Student: The target is YukD, a WXG100 secretion system protein from Lachnobacterium bovis: MKIIITITNPTNKVGYDIQIDNKQKISTTLKVCSENLAGLEFADRCKKIRLWDGGRLIPVEKTYDEAQIYSGSKIIVED

The starting binder is a nanobody, numbered sequentially rather than by an antibody scheme: EVQLVESGGGLVQPGGSLRLSCVGSGRLSDFSSVGWYRQAPGQEPEFLARILSFGILVYADSVKGRFTISRDLAKSTVYLQMDYLKPEDTAVYYCNARGKSPTDEAWGQGTQVTVSS

Backbone model:
């Protein structure tokens, strides 16, 4: 299922709206973003992401579906 | 070497729509990502949207909800659908393809979009 999320790095104030398949691993998103998006070059080294709402830490080996991440969610990556 | 050709630009009234096309001379699937940028005179290039590997689509916040990126692999073409166009969307629009190596990058020559009454 396609979902739309916001990926942000509050340290350098970058943010992107990203459409993804929720069956994909979060780590796949981070690797592809690190190769292609300014301000996210570090992202393939992240082991966890943080949800903006509630601050929950999620291991990047989970899929978005497994982590119950839905459209409209904002995730935070930090170096 | 891959060459990219943009088309579909033109003059349109505010509130109108255009669909831009980016056609590659080779297989666009041989590139890791394809995207759209624009540049108005005297300004830095602005990122708009990009198709990445694994079907990941990325949009700049400034065009969220108005622009849609898509591709047709059989035609080696990437599209940018632009809706609800505003005068501030006036610019030259470029497509860009990136390969697996940092030096594997191609730009089109651009297509002019003018939004005016």

Where do they meet?

Tutor: Mostly along the binder's CDR2. Its L57 and Y59 form backbone hydrogen bonds with target strand residues Q19 and D17. Binder L52, F54 and I56 gather around V32 on a target helix, while V58 rests against target Y16, I18 and L37. All structures and binding changes here are computed, not measured.

Student: Does L57H disrupt association with the target?

Tutor: No, predicted association is essentially unaffected, so the start remains the running best. Histidine loses leucine's packing against target Q19 but keeps the backbone hydrogen bond, suggesting that this packing is dispensable.

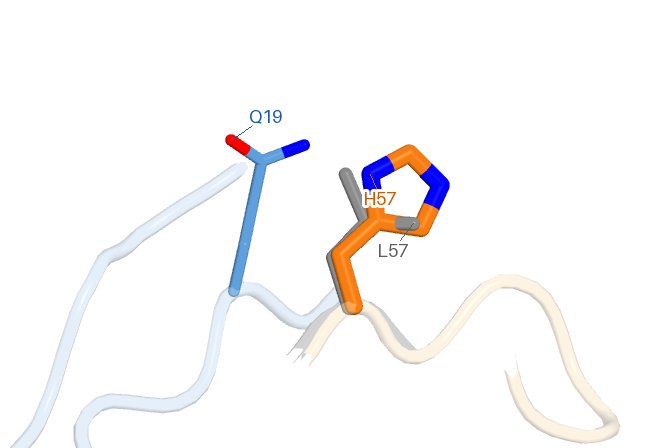
L57H beside target Q19, with the old side chain gray, the new one orange and target residues blue. These views use one predicted model apiece and draw its polar contacts as dashes; a bond that most other predictions lack is treated as absent in the text.

Student: Do F54Y and I56R leave the target more firmly bound?

Tutor: No, far less firmly, by prediction. The variant has no reliable pose. Binder I56 lay against target I20 and V32, a nonpolar patch that probably suits a charged arginine poorly.

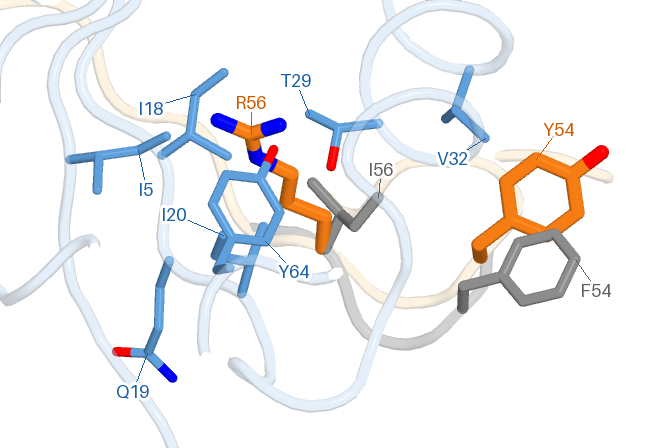
I56R and F54Y laid onto the earlier pose, near target I20, T29 and V32.

Student: Is binding impaired by F54Y with L57A?

Tutor: Not at all; predicted binding is enhanced, making this the running best. Tyrosine keeps the packing on target T28 and V32 and the backbone bond to Q24, and alanine keeps the Q19 bond. Binder S33 and R98 lose hydrogen bonds to target N36, and binder F47 leaves target Y16. The contacts don't explain the gain, and neither mutation can be credited alone.

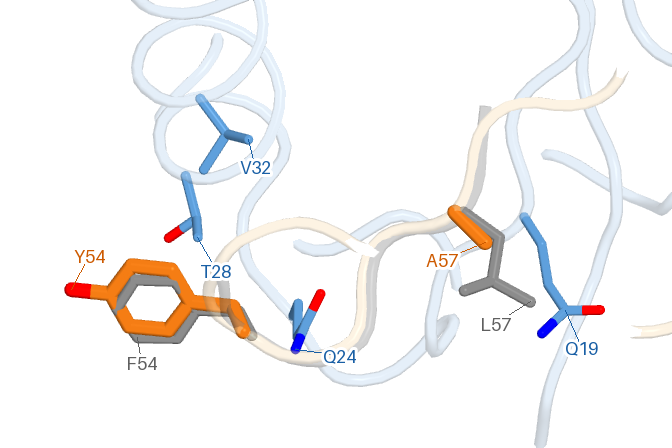
F54Y and L57A with target Q19, Q24, T28 and V32.

Student: Might Y54F with I56T make this a weaker binder?

Tutor: Yes, a far weaker one in the prediction, with no dependable placement. Phenylalanine worked at 54 initially, so suspicion falls on threonine, smaller and more polar than the isoleucine that now nestles against target I20, T29 and V32.

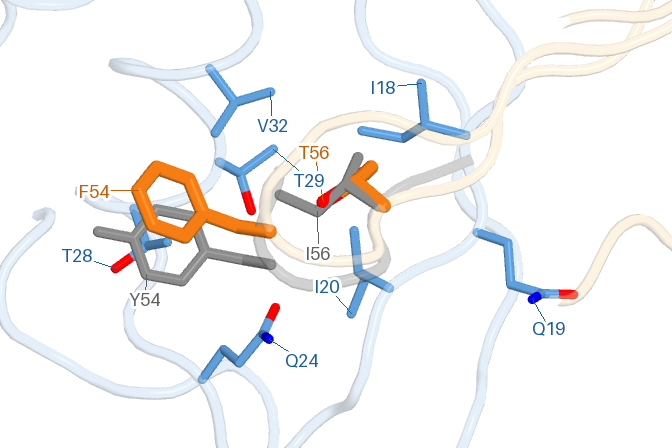
I56T and Y54F laid onto the earlier pose, near target I20, T28, T29 and V32.

Student: Is L52G likely to harm binding?

Tutor: Yes, likely very harmful. Leucine packed against target V32 and N36, and with glycine no convincing complex emerges. Removing the side chain probably uncovers that helix surface and may loosen the binder's loop.

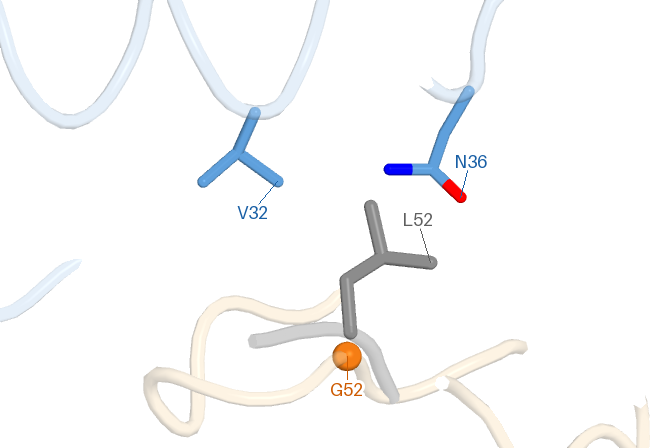
L52G laid onto the earlier pose, beside target V32 and N36.

Student: Does V58L weaken the binder?

Tutor: No, modelled binding is about unchanged, and the running best stands. Leucine covers target Y16, I18 and L37 as valine did, although binder Y59 loses its backbone bond to target D17.

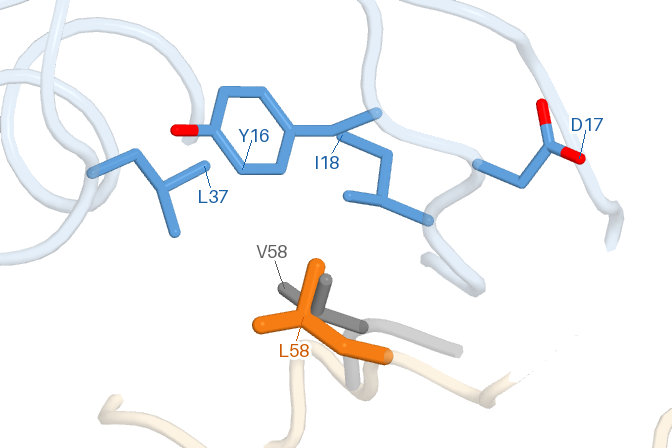
V58L with target Y16, D17, I18 and L37.

Student: Do Y54W and I56Q disrupt association?

Tutor: Yes, predicted association is severely disrupted, and the pose is uncertain. Glutamine brings a polar amide to the target's I20 and V32 patch, while tryptophan adds bulk near T28. Either could be responsible.

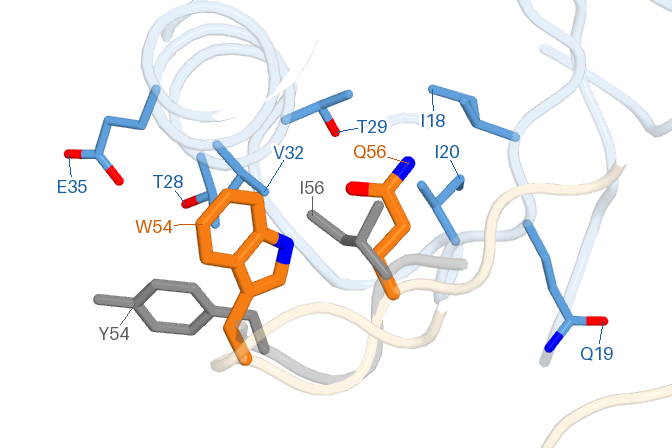
I56Q and Y54W laid onto the earlier pose, near target I20, T28 and V32.

Student: I'm curious whether V34L, G55D and V58L together hold the target more firmly.

Tutor: Yes, more firmly as computed, and all three join the running best. Binder position 34 still makes no consistent contact, and 55 still only grazes target K2 and Q19. L58 keeps the same packing partners, and Y59's backbone bond again disappears. Since V58L alone was neutral, the gain presumably involves one or both of the others, though the contacts don't show how.

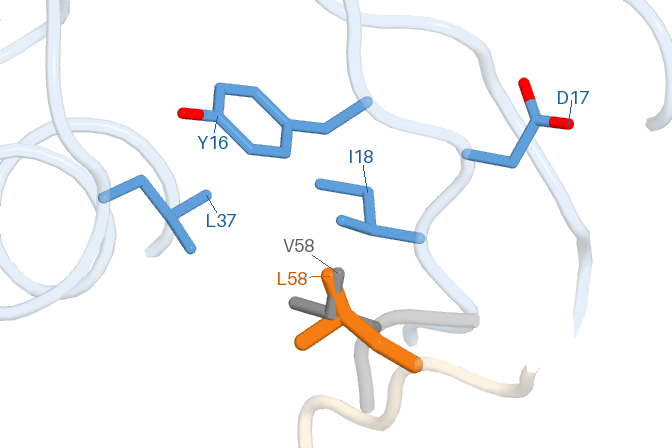
V58L among target Y16, D17, I18 and L37.

Student: Is binding impaired by Y54H with Y59S?

Tutor: Yes, predicted binding is impaired. Histidine keeps target Q24 and T28 but loses V32. Position 59 goes from brushing target Q19 to brushing D17. Binder I56 gains target Q24, but L58 loses target Y16 and I18, so reduced nonpolar packing is a plausible cause.

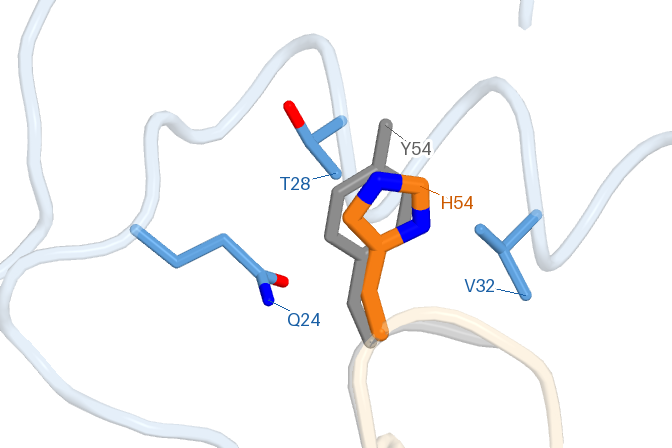
Y54H with target Q24, T28 and V32.

Student: Could you tell me if L58F makes a weaker binder?

Tutor: Yes, it is expected to be much weaker. Phenylalanine retains target I18 and L37 but loses Y16. A site that accepts valine and leucine apparently struggles with a larger, rigid ring.

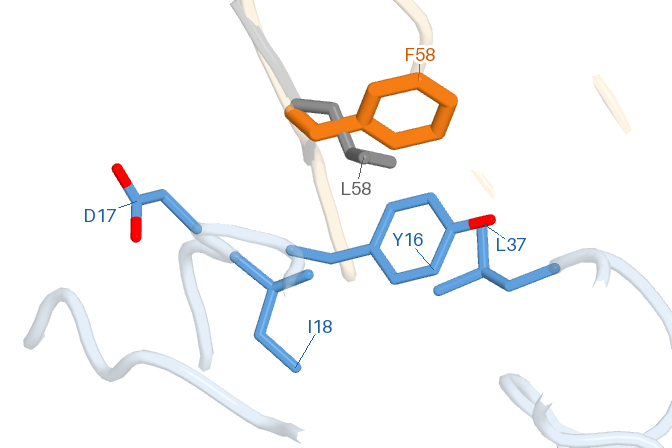
L58F with target Y16, I18 and L37.

Student: Is I56W likely to be harmful?

Tutor: Yes, likely very harmful, leaving no trustworthy pose. This mutation isolates position 56, and hydrophobicity alone seems insufficient: tryptophan is probably too big for the space between target I20, T29 and V32.

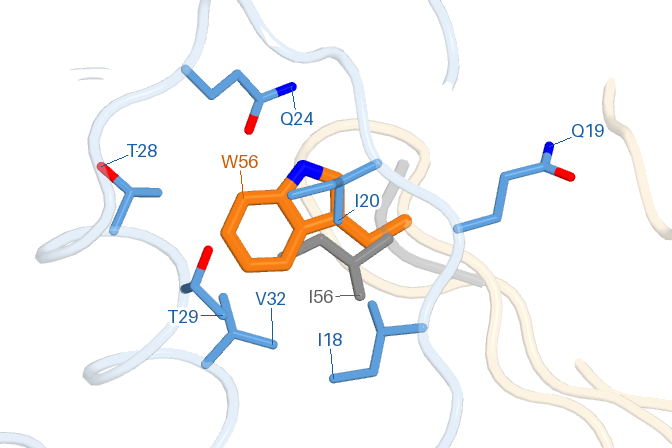
I56W with target I20, T29 and V32.

Student: Do Y54D and I56G weaken the binder?

Tutor: Yes, it is predicted to be far weaker, with no settled placement. The ring and the branched chain that both lay against target V32 are gone, probably stripping away much of the nonpolar contact.

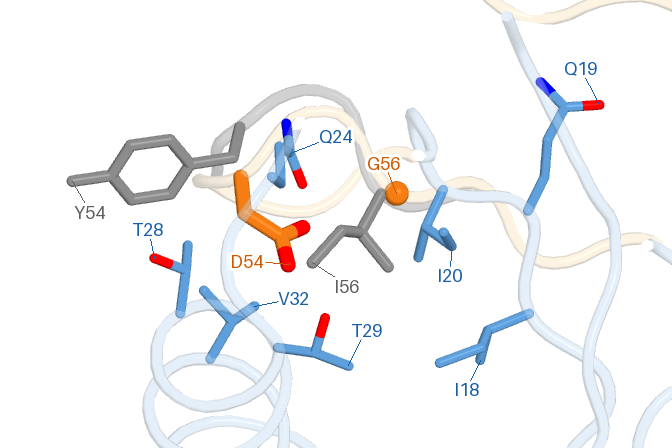
I56G and Y54D laid onto the earlier pose, near target I20, T28 and V32.

Student: Do S32H, Y54I and A57Q disrupt association?

Tutor: Yes, modelled association is badly disrupted, and the contacts don't explain it. Position 32 still skims target N36, and isoleucine keeps tyrosine's partners. Glutamine even adds a hydrogen bond to target Q19, and binder I56 gains target I18. More contacts need not mean a better design.

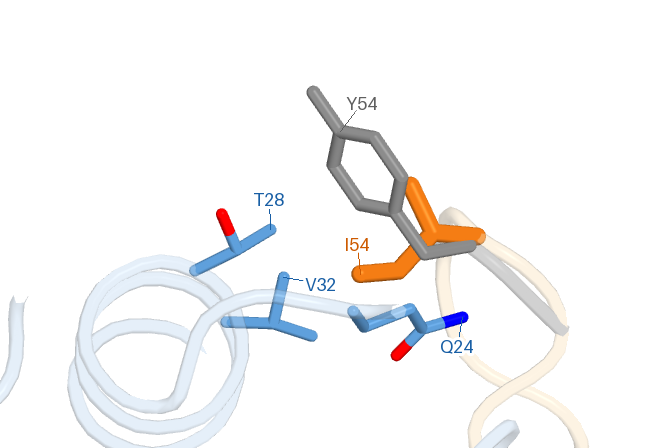
Y54I with target Q24, T28 and V32.

Student: Does S32L leave the target more firmly bound than the running best does?

Tutor: Yes, more firmly in the prediction, so it is carried forward. This CDR1 serine only grazed target N36, and leucine lightly touches both E35 and N36. It may cover the helix edge better, but such faint contacts are thin evidence.

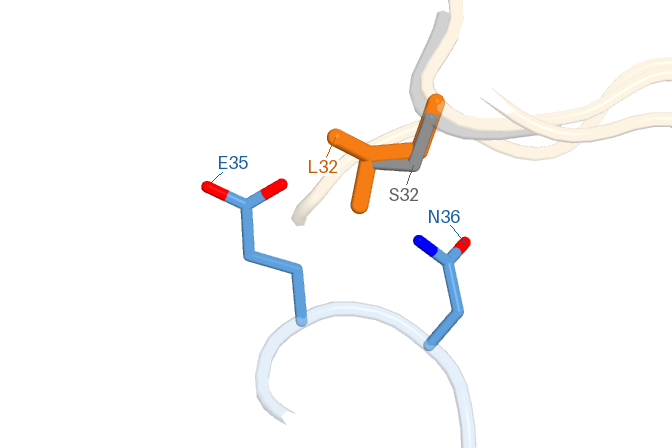
S32L beside target E35 and N36.

Student: Is binding impaired by S53K with K100R?

Tutor: No, predicted binding is preserved, though neither mutation is kept. Position 100 in CDR3, previously without a steady partner, gains a salt bridge to target E35, while position 53 loses most of its contact with target V32. The effects may cancel, or both may be small.

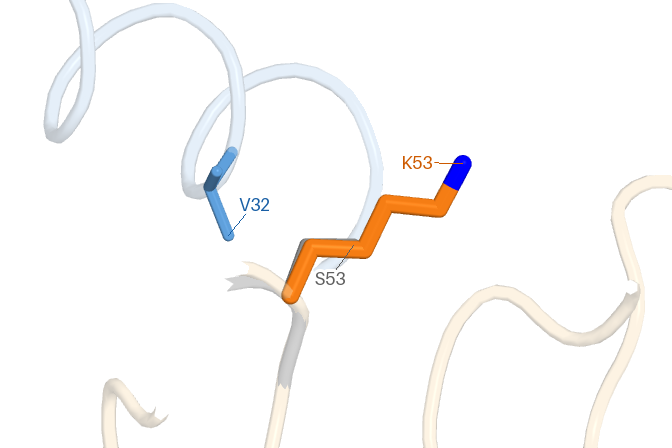
S53K beside target V32.

Student: I wonder if Y54N with I56M makes a weaker binder.

Tutor: Yes, far weaker as modelled, and no clear pose forms. Asparagine lacks the ring that covered target T28 and V32, and flexible methionine may fill isoleucine's space poorly. Their effects can't be separated.

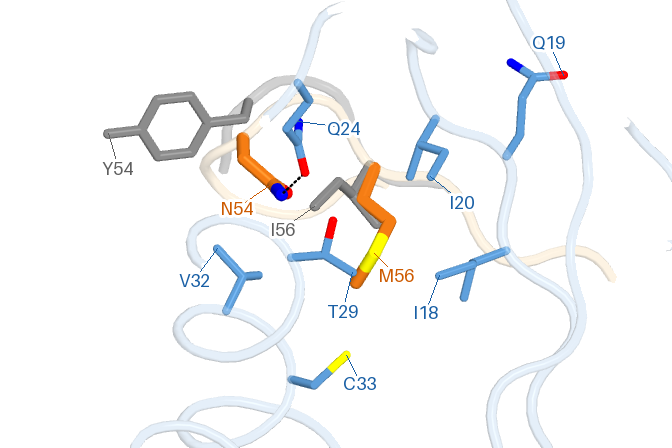
I56M and Y54N with target I20, Q24, T29 and V32.

Student: Are Y54F and I56L likely to harm binding?

Tutor: Yes, likely very harmful, conservative as they look. Leucine keeps target I20, T29 and V32 and adds I18, but position 54 loses V32. Phenylalanine reached V32 in the starting design, so leucine's different branching may be shifting the loop.

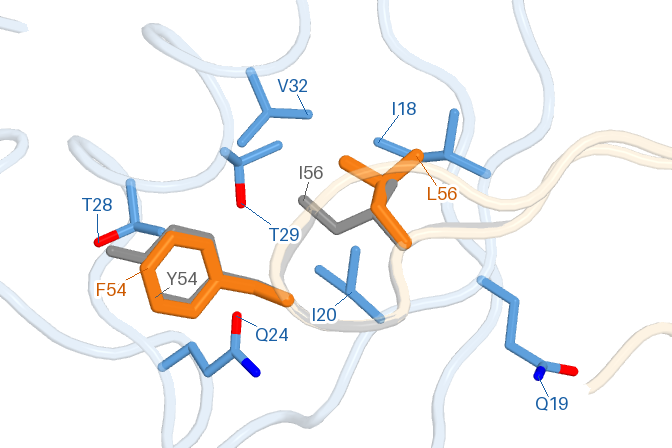
I56L and Y54F with target I18, I20, T28 and V32.

Student: Which design is best overall?

Tutor: The one carrying S32L, V34L, F54Y, G55D, L57A and V58L. It has a confidently modelled interface and is predicted to bind far better than the start: EVQLVESGGGLVQPGGSLRLSCVGSGRLSDFLSLGWYRQAPGQEPEFLARILSYDIALYADSVKGRFTISRDLAKSTVYLQMDYLKPEDTAVYYCNARGKSPTDEAWGQGTQVTVSS

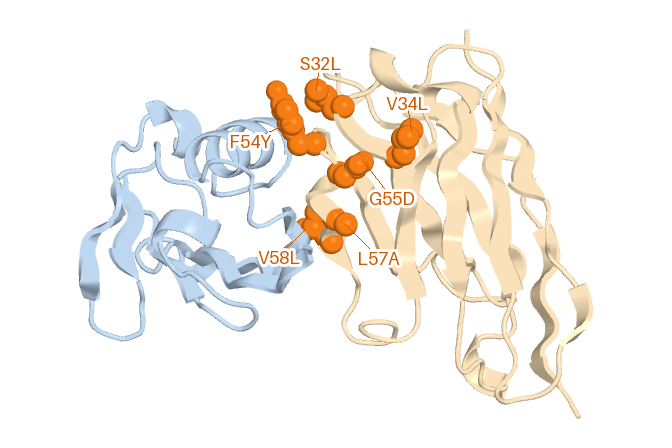
The final complex, with the target pale blue, the binder pale orange and side chains that differ from the start as orange spheres.

Student: What does this target want from a binder?

Tutor: The predictions favor a closely fitted CDR2. Binder L52, S53, Y54 and I56 surround target V32, with leucine preferred to glycine at 52, a tyrosine or phenylalanine ring at 54, and isoleucine at 56. Valine or leucine at 58 suits target Y16, I18 and L37. Position 57 bonds to target Q19 through its backbone, so alanine suffices. At the edges, leucine is favored at binder 32, and binder K64 keeps a salt bridge with target D17.

They argue against a ring at 58, small or charged replacements at 54 (though these came only alongside other mutations), and especially against replacing I56: every variant that does so is predicted to bind far worse.